Reading an antibody interface one replacement at a time

The target is a thiamine-binding protein domain-containing protein from the PVC group of bacteria, and the binder is an antibody Fv, a paired heavy and light variable domain.

Target sequence: MIIQAEVSFYPLRTEAVGIEVNRFLTSLRQSGLQVQTGSMSSRITGELAEVFAALTDAFSEVAVHSEGVLVVKASNACPPAGD

Starting binder: VH: QVQLQESGPGLVKPSETLSLTCTVSGGSISRGAYYWGWIRQPPGKGLEWIGSINKERNTYYNPSLKSRVTISVDTSKNQFSLKMNSMTAADTAVYYCARMEQWLNLDTDSPLGSNIDYWGQGTLVTVSS VL: QSALTQPPSVSGAPGQRVAISCTGSSANIGAGNYVHWYQQLPRTAPKLLIYGNSVRPSGVPDRFSGSQSGTSASLVITGLQPEDEADYFCQSYDSSLKANVFGTGTKVTVL

Predicted structure:
Amino acid sequence: MIIQAEVSFYPLRTEAVGIEVNRFLTSLRQSGLQVQTGSMSSRITGELAEVFAALTDAFSEVAVHSEGVLVVKASNACPPAGD
Amino acid sequence: QVQLQESGPGLVKPSETLSLTCTVSGGSISRGAYYWGWIRQPPGKGLEWIGSINKERNTYYNPSLKSRVTISVDTSKNQFSLKMNSMTAADTAVYYCARMEQWLNLDTDSPLGSNIDYWGQGTLVTVSS
Amino acid sequence: QSALTQPPSVSGAPGQRVAISCTGSSANIGAGNYVHWYQQLPRTAPKLLIYGNSVRPSGVPDRFSGSQSGTSASLVITGLQPEDEADYFCQSYDSSLKANVFGTGTKVTVL
């Protein structure tokens, strides 16, 4: 099942906000999924289990270094018609 | 806590091939966005990055060594390895395995470099007859 | 010729401030690539001290700080302690070599 997810990560209680956001997004981009980064969020398209496995890994990697909030909006209602 | 342990021979004859293995514990090579690398340090000298590999087998080598280096990964054994051909006395060094974190320019996907967050203890490799 | 140059040695008395420079080029630090720092105590493996120019990993005292400007970076140790006597290496990525490169190393001596 192909899904689309819009995700935002907000590091908490750290001076290294830019570094921790980079850590999260770099991990997602190396998952092999299609990732589009917008001004306020990133959009991921892929198989349901693969998308959530990539999110799990990315969050786990940043969680070692800081607290944070991950917001995920996932949908199977957006057809994959070439985009 | 991730731990890295080098294993292999401490003595290599000139012109022969060095073969080292790094065993990873407390973490999995198949998880996350890490690179797994090799660094060396000749006695009394500085550090030299040899190369690195990720779980998808994307491999990066120091251009000065690329012609004689092969790095490989075995995710089922949670190990990665270094082979270096045509060893000379100049290759005598302590060899470290390492876990590396990669950073990307998010606009271009070009590398911003990698740091090393876990180092092995190091193994001395001497090249001698 | 090393891509990143450091002074061979610096020294200070306990409690003093020392600074270690890392001089690079437009191909590495000047390209906006991160600088990382490692401490190597005698007869041990290096350990990560600073990453991403200025971020301290958990367990690194706040007397260690890093900064970057232009094509150079600096590691500062305030309140110098005897246990800070070690070799220190900077590291960056060189975009023209497509390689991780280490600085020449600096020995810190506590007087």
């Amino acid at each position: 099942m192909i899904i689309q997810a819009e995700v935002s990560f907000y590091p908490l209680r750290t001076e290294a906000v830019g570094i921790e956001v980079n850590r999260f997004l770099t991990s997602l981009r190396q998952s092999g999924l299609q990732v589009q980064t917008g001004s306020m969020s990133s959009r991921i398209t892929g198989e349901l289990a693969e998308v959530f496995a990539a999110l799990t890994d990315a969050f786990s990697e940043v969680a070692v270094h800081s607290e944070g909030v991950l917001v995920v909006k996932a949908s199977n209602a957006c057809p994959p018609a070439g985009d | 806590q991730v731990q890295l342990q080098e294993s292999g021979p401490g003595l290599v004859k000139p012109s022969e091939t060095l073969s080292l293995t790094c065993t990873v514990s407390g973490g999995s090579i198949s998880r996350g966005a890490y690179y797994w690398g090799w660094i060396r340090q000749p006695p009394g000298k500085g550090l030299e990055w040899i190369g690195s590999i990720n779980k998808e087998r994307n491999t990066y080598y120091n251009p000065s060594l690329k012609s004689r280096v092969t790095i490989s990964v075995d995710t089922s054994k949670n190990q990665f390895s270094l082979k270096m051909n045509s060893m000379t006395a100049a290759d005598t060094a302590v060899y470290y395995c390492a876990r590396m974190e990669q950073w990307l320019n998010l606009d271009t996907d070009s590398p911003l470099g990698s740091n090393i967050d876990y180092w092995g203890q190091g193994t001395l490799v001497t090249v001698s007859s | 010729q090393s891509a990143l140059t450091q002074p061979p040695s610096v020294s200070g008395a306990p409690g003093q401030r020392v600074a270690i420079s890392c001089t690079g080029s437009s191909a590495n630090i000047g390209a906006g690539n991160y600088v990382h720092w490692y401490q190597q105590l005698p007869r041990t493996a290096p350990k990560l001290l600073i990453y991403g120019n200025s971020v301290r990993p958990s367990g690194v005292p706040d007397r260690f700080s890093g900064s970057q400007s232009g094509t150079s970076a600096s590691l500062v140790i305030t309140g110098l302690q005897p246990e800070d006597e070690a070799d220190y290496f900077c590291q960056s990525y060189d975009s023209s070599l497509k390689a991780n490169v280490f600085g020449t190393g600096t020995k810190v001596t506590v007087l």

Binder residues carry the prefix H: for the heavy chain or L: for the light chain, and residues without a prefix belong to the target. Numbers simply count along each chain. All structures and binding effects here are computed from models, not measured, so whether any of these designs really binds is unknown.

The starting design sits mainly on the target's helical residues from Ile19 to Ser31, with a second contact area around Asp57 and Glu61. In CDR-H1, H:Arg31 forms a salt bridge with Asp57, while H:Ala33 and H:Tyr34 lie near Glu61. The long CDR-H3 supplies most of the rest: H:Glu101 pairs with Arg23, H:Trp103 covers Ile19, Asn22 and Arg23, H:Leu104 and H:Leu106 reach the middle of the helix, and H:Asp109 pairs with Arg29. The light chain adds L:Tyr34, L:Tyr51 and L:Val55 around Ile19. This design is the first baseline, and a variant replaces it only when the calculation favors that variant.

What happens with isoleucine in place of H:Asn105? This CDR-H3 residue makes only light contact with Arg29, and the replacement swaps a polar side chain for a greasy one. The variant is strongly disfavored by the calculation, and the baseline stays. The model cannot place the new side chain reliably, so the contacts offer no explanation.

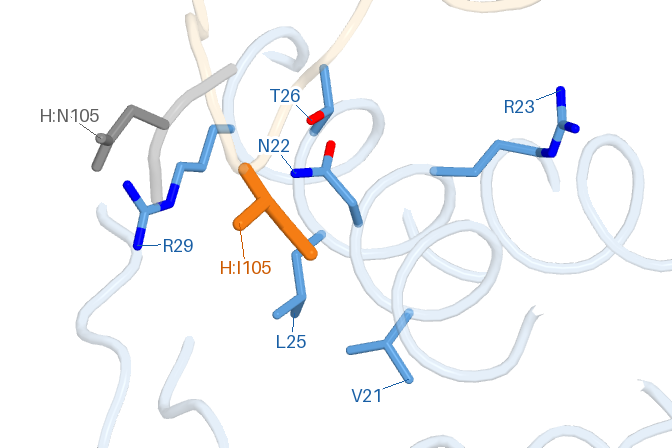
Isoleucine in place of H:Asn105, with the old side chain gray, the new one orange and target residues including Asn22, Leu25 and Arg29 blue. Only one of the repeated predictions is pictured each time, with dashes for its possible hydrogen bonds; only those that persist from model to model count as bonds in the text.

Can three contact residues change together? The variant has glutamine in place of H:Glu101, which pairs with Arg23; tyrosine in place of H:Leu106, which rests against Asn22, Leu25 and Arg29; and alanine in place of L:Val55, which covers Ala16 and Ile19. The set is predicted to be damaging, and the baseline is kept. H:Gln101 still lies against Arg23 but has no charge to pair with it, H:Tyr106 loses Asn22 and its backbone hydrogen bond to Arg29, and L:Ala55 makes only slight contact. Lost charge and lost greasy surface may both contribute, but the trio cannot be separated.

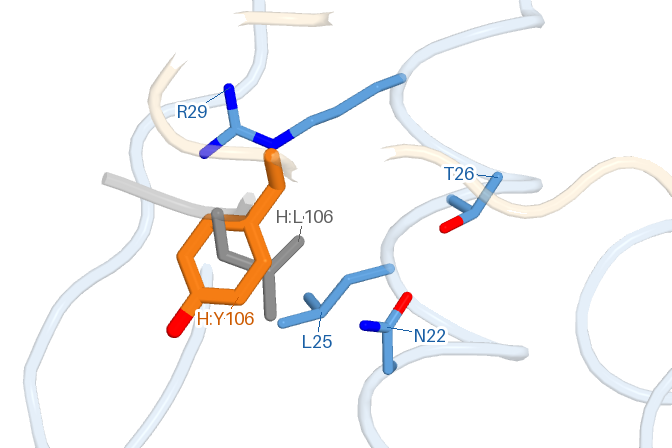
Tyrosine in place of H:Leu106, with target residues Asn22, Leu25, Thr26 and Arg29.

Is a salt bridge the best use of H:Asp109? It pairs with Arg29 from CDR-H3, and the variant puts tryptophan in place of H:Asp109, giving up the charge for a large aromatic ring. This replacement is favored by the calculation and becomes the new baseline. H:Trp109 now lies across Leu25, Arg29, Val35 and Thr37, and the backbone hydrogen bond of H:Leu106 moves from Arg29 to Thr37. A broad aromatic surface probably suits this mixed patch better than a single charge pair.

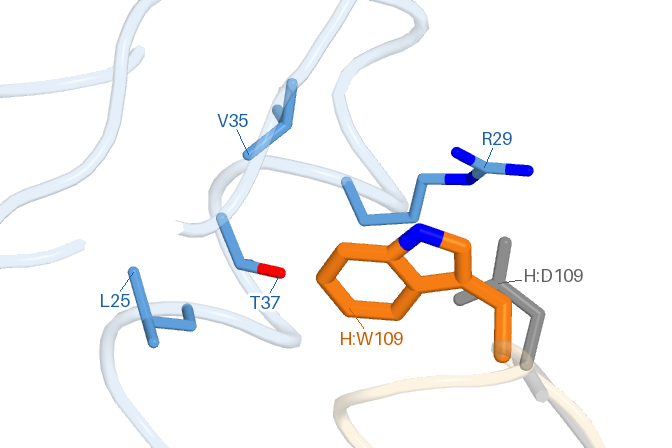
Tryptophan in place of H:Asp109, with target residues Leu25, Arg29, Val35 and Thr37.

Does a CDR-L2 residue matter if it has no steady contact with the target? The variant carries glutamine in place of L:Pro57. It is predicted to be tolerated, ranking about level with the baseline, which stays. The glutamine finds no steady contact either, which fits the lack of effect.

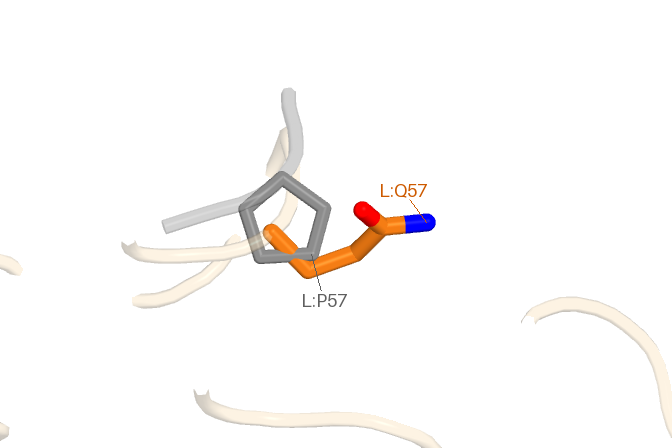
Glutamine in place of L:Pro57, with no target residue close enough to be drawn.

How does the light chain best cover Ile19? L:Tyr34 in CDR-L1 rests against it, and L:Gly52 in CDR-L2 just reaches it. The variant has leucine in place of L:Tyr34 and arginine in place of L:Gly52. The pair is predicted to be badly damaging, so the baseline holds. L:Arg52 now covers Ile19, but L:Leu34 loses the target, and L:Tyr51 loses its hydrogen bond to Arg23. The missing aromatic ring may matter, though the larger, charged side chain at 52 could equally be at fault.

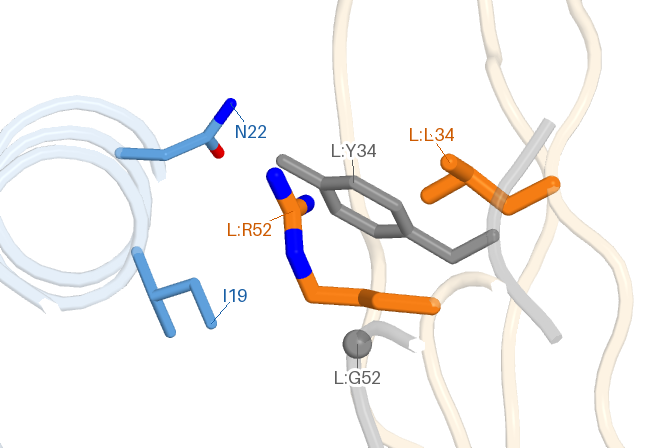
Leucine in place of L:Tyr34 and arginine in place of L:Gly52, with target residues Ile19 and Asn22.

Is there room for bulk in the heavy-chain loops? Here threonine stands in place of H:Gly32, which lightly touches Asp57 and Glu61; tryptophan in place of H:Tyr35, which brushes Gln30; and phenylalanine in place of H:Leu104, which rests against Thr26 and makes a backbone hydrogen bond to Asn22. The calculation strongly disfavors the set, and the baseline is unchanged. H:Phe104 keeps both contacts, but H:Gln102 loses its hydrogen bond to Gln30 and H:Leu106 loses its bond to Thr37. Added size may disturb the neighbors, but no one replacement can be blamed.

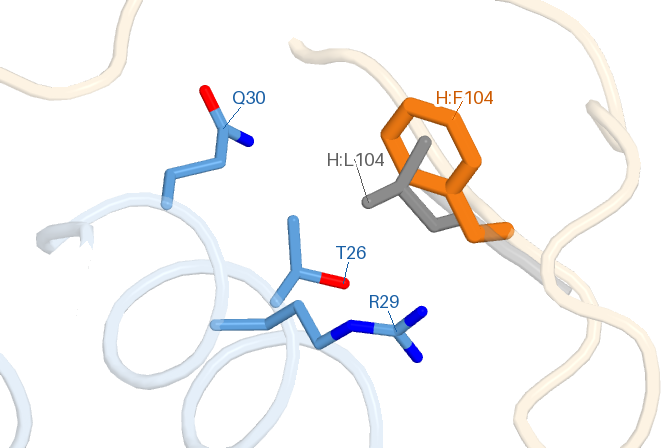
Phenylalanine in place of H:Leu104, with target residues Thr26, Arg29 and Gln30.

Would the old charge at 109 work in new company? The variant puts aspartate in place of H:Trp109, which covers Leu25, Arg29, Val35 and Thr37; glutamate in place of H:Gln102, which hydrogen-bonds to Gln30; and glycine in place of H:Asn115, which has no steady contact. It is disfavored by the calculation, and the baseline remains. H:Asp109 regains its salt bridge with Arg29 but gives up the other three residues, while H:Glu102 keeps only faint contact. The lost aromatic surface is a likely part of the cost, with the other changes not excluded.

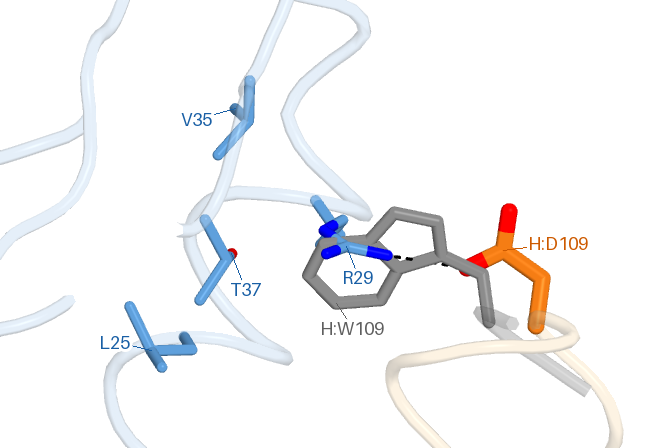
Aspartate in place of H:Trp109, with target residues Leu25, Arg29, Val35 and Thr37.

If a charge is kept and a hydrogen bond is added, does the interface gain? Aspartate takes the place of H:Glu101, the partner of Arg23, and histidine the place of H:Leu104, the neighbor of Thr26. The pair is predicted to be severely damaging, and the baseline stands. H:Asp101 keeps the salt bridge and H:His104 hydrogen-bonds to Thr26, yet H:Gln102 loses Gln30 and H:Leu106 loses its backbone bond to Thr37. A polar ring may suit position 104 less well than a greasy side chain, but the shorter acid came with it.

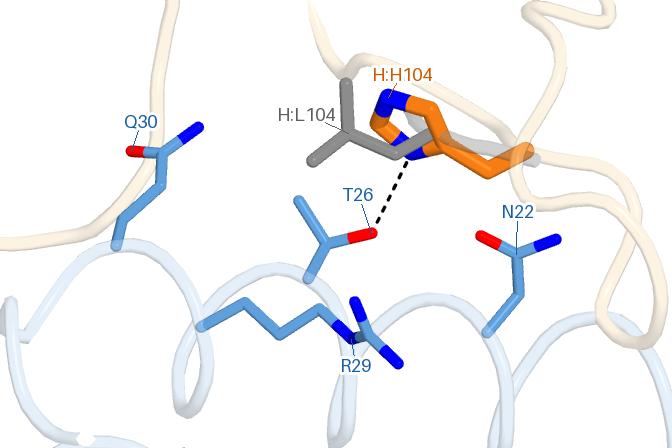
Histidine in place of H:Leu104, with target residues Asn22, Thr26, Arg29 and Gln30.

Will a smaller aromatic ring do at 109? This variant has histidine in place of H:Trp109 and nothing else. It is strongly disfavored by the calculation, leaving the baseline as it was. H:His109 both touches and hydrogen-bonds to Arg29, but Leu25, Val35 and Thr37 are no longer covered. The smaller, more polar ring probably leaves too much of the patch bare.

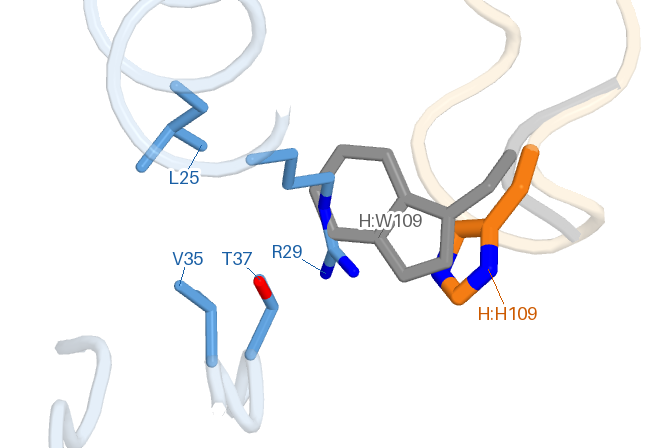
Histidine in place of H:Trp109, with target residues Leu25, Arg29, Val35 and Thr37.

Are two positive charges interchangeable at H:Arg31? It pairs with Asp57 from CDR-H1, and the variant puts lysine there, together with phenylalanine in place of H:Leu104, beside Thr26. The combination is predicted to be damaging, and the baseline is kept. H:Lys31 has no steady contact, while H:Phe104 keeps those of the leucine. Losing the charge pair with Asp57 is a plausible reason, but phenylalanine may share the blame.

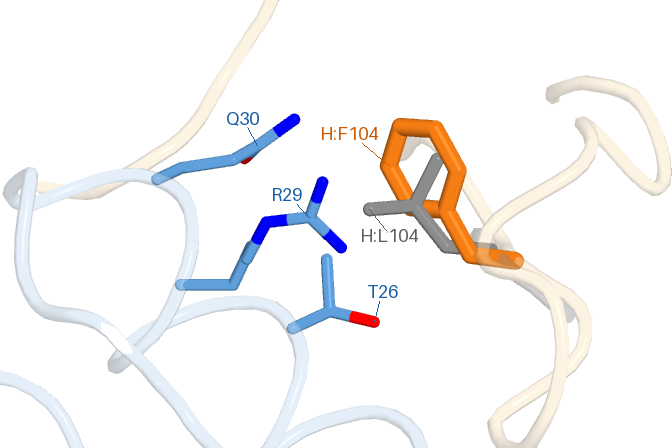
Phenylalanine in place of H:Leu104, with target residues Thr26, Arg29 and Gln30.

What about tyrosine in place of H:Trp109, again on its own? It keeps an aromatic ring and adds a hydroxyl where tryptophan covers four target residues. The variant is strongly disfavored by the calculation, so the baseline does not move. H:Tyr109 touches and hydrogen-bonds to Arg29 alone. An aromatic ring by itself seems insufficient; the larger surface of tryptophan appears to count.

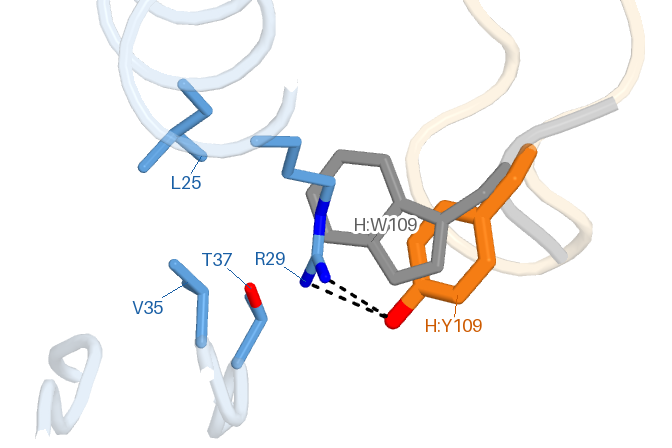
Tyrosine in place of H:Trp109, with target residues Leu25, Arg29, Val35 and Thr37.

How much can CDR-H3 change at once? The variant has valine in place of H:Leu104, asparagine in place of H:Leu106, which lies against Asn22 and Leu25, and aspartate in place of H:Trp109. The calculation finds the trio heavily damaging, and the baseline stays. None of the three new side chains is placed reliably. Less greasy surface is a reasonable suspicion, but the contacts cannot confirm it.

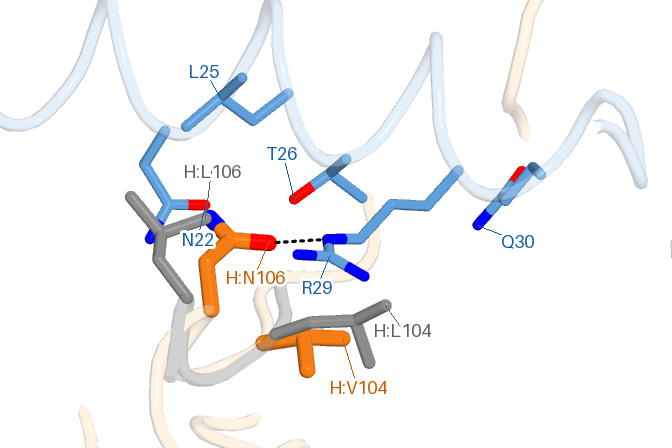
Asparagine in place of H:Leu106 and valine in place of H:Leu104, with target residues including Asn22, Leu25 and Thr26.

Could more aromatic bulk in CDR-H3 offset a change in the light chain? Phenylalanine stands in place of H:Leu104, tryptophan in place of H:Leu112, which just meets Asn22, and aspartate in place of the framework residue L:Tyr51, which hydrogen-bonds to Arg23. This variant is predicted to be greatly damaging, and the baseline is retained. The new side chains have no dependable positions, so the result stays unexplained and unassigned.

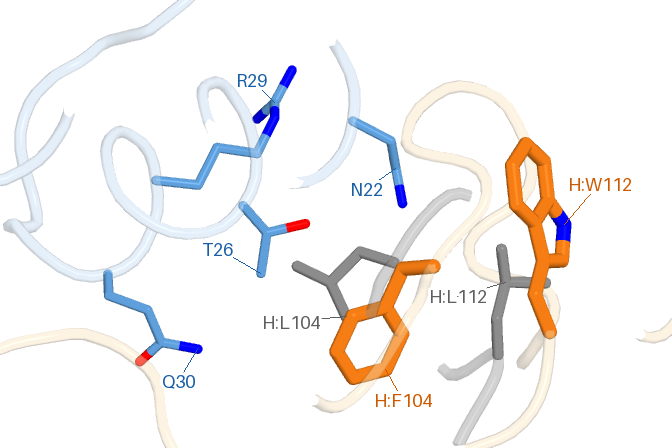
Phenylalanine in place of H:Leu104 and tryptophan in place of H:Leu112, with target residues Asn22, Thr26, Arg29 and Gln30.

Can a positive charge be added in CDR-H1 while a negative one leaves CDR-H3? The variant has arginine in place of H:Tyr35, which lightly meets Gln30, and valine in place of H:Glu101, which pairs with Arg23. It is strongly disfavored by the calculation, and the baseline persists. Neither new side chain is placed reliably. Valine cannot pair with Arg23, which may be part of the cost, but the arginine is not cleared.

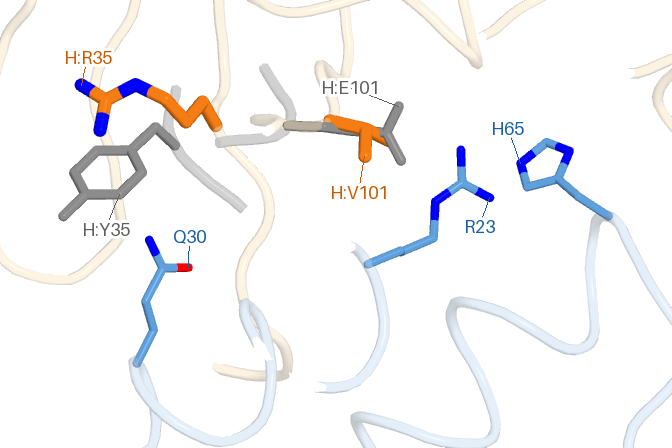
Valine in place of H:Glu101 and arginine in place of H:Tyr35, with target residues Arg23, Gln30 and His65.

What do small polar and charged changes do nearer Glu61? Serine takes the place of H:Ala33, which rests against Ser27 and Gln30 and makes a backbone hydrogen bond to Glu61. Lysine takes the place of H:Glu56, a CDR-H2 residue that lightly touches Gln30. The pair is favored by the calculation and becomes the new baseline. H:Ser33 keeps the old contacts and adds hydrogen bonds to Ser27 and Glu61, H:Lys56 hydrogen-bonds to the backbone of Ser31, and the neighboring H:Lys55 gains a salt bridge with Asp57. A small hydroxyl probably suits these polar neighbors, though the two replacements share the credit.

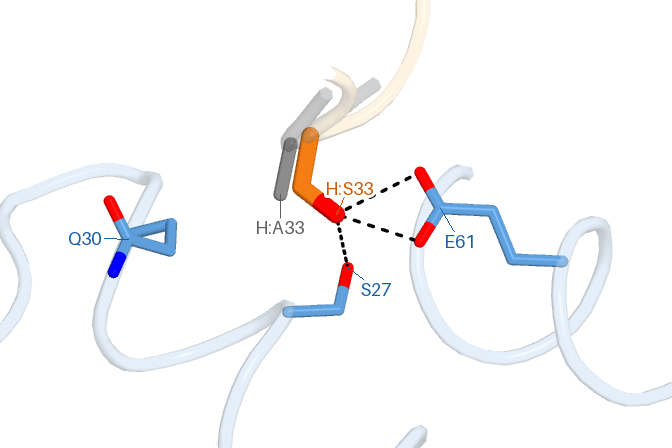
Serine in place of H:Ala33, with target residues Ser27, Gln30 and Glu61.

Does the new lysine need to stay? The variant has glutamine in place of H:Lys56, which bonds to the backbone of Ser31, along with lysine in place of H:Tyr60 and glutamate in place of H:Ser110, neither of which has steady contact. The set is predicted to be advantageous and becomes the baseline. H:Gln56 only skims Gln30 and Ser31, and the other two new residues still lack steady contact. H:Ser33 gains a backbone hydrogen bond to Gln30, while H:Gln102 loses its hydrogen bond there. These contacts do not clearly explain the gain.

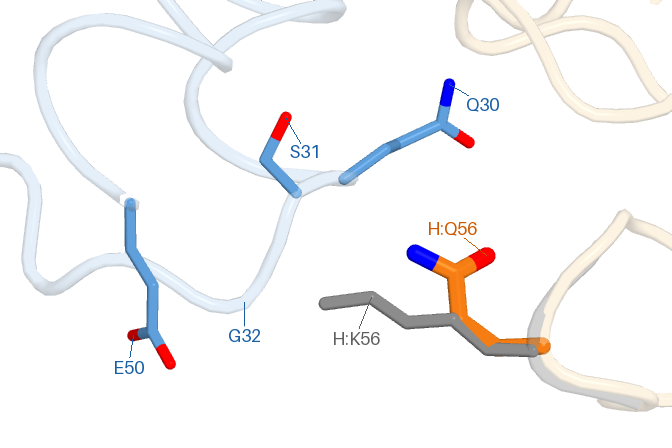
Glutamine in place of H:Lys56, with target residues Gln30, Ser31, Gly32 and Glu50.

This last variant is the overall best, and the calculation strongly favors it over the starting design. It carries H:Ser33, H:Gln56, H:Lys60, H:Trp109 and H:Glu110.

Final binder: VH: QVQLQESGPGLVKPSETLSLTCTVSGGSISRGSYYWGWIRQPPGKGLEWIGSINKQRNTKYNPSLKSRVTISVDTSKNQFSLKMNSMTAADTAVYYCARMEQWLNLDTWEPLGSNIDYWGQGTLVTVSS VL: QSALTQPPSVSGAPGQRVAISCTGSSANIGAGNYVHWYQQLPRTAPKLLIYGNSVRPSGVPDRFSGSQSGTSASLVITGLQPEDEADYFCQSYDSSLKANVFGTGTKVTVL

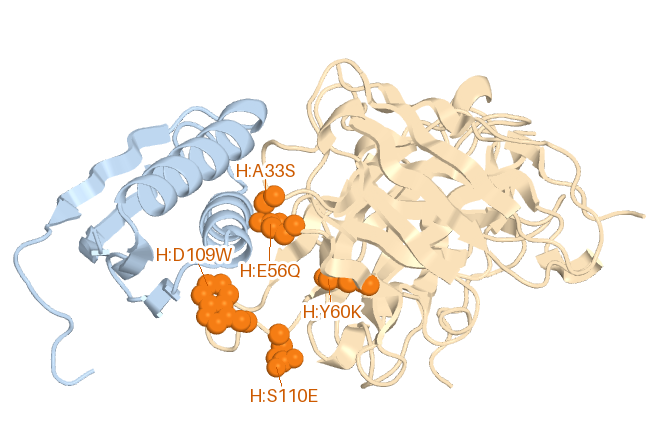
The whole final complex, target pale blue and binder pale orange, with the side chains that differ from the start as orange spheres.

What does this target want from a binder? The clearest lesson is at H:109, where the predictions favor tryptophan over aspartate, histidine and tyrosine; broad aromatic cover of Arg29, Val35 and Thr37 appears to matter more than a polar link to Arg29 alone. H:Asn105 is best left alone, at least where isoleucine is concerned.

Other lessons are less certain because edits came together. An acid at H:101 faces Arg23, and every variant that changes the glutamate is disfavored, even with aspartate. Leucine looks safest at H:104 and H:106, and arginine at H:31 opposite Asp57. Around Ile19 and Arg23, the predictions support keeping L:Tyr34 and L:Tyr51. Serine at H:33 fits the polar surroundings of Ser27 and Glu61, while H:56 accepts lysine or glutamine in favored sets. L:57 seems free to vary.

The predictions therefore favor keeping the charge pairs with Arg23 and Asp57, keeping greasy side chains against the middle of the helix, and covering the Arg29 patch with tryptophan. They advise against trading that cover for one hydrogen bond, or changing several CDR-H3 contacts at once.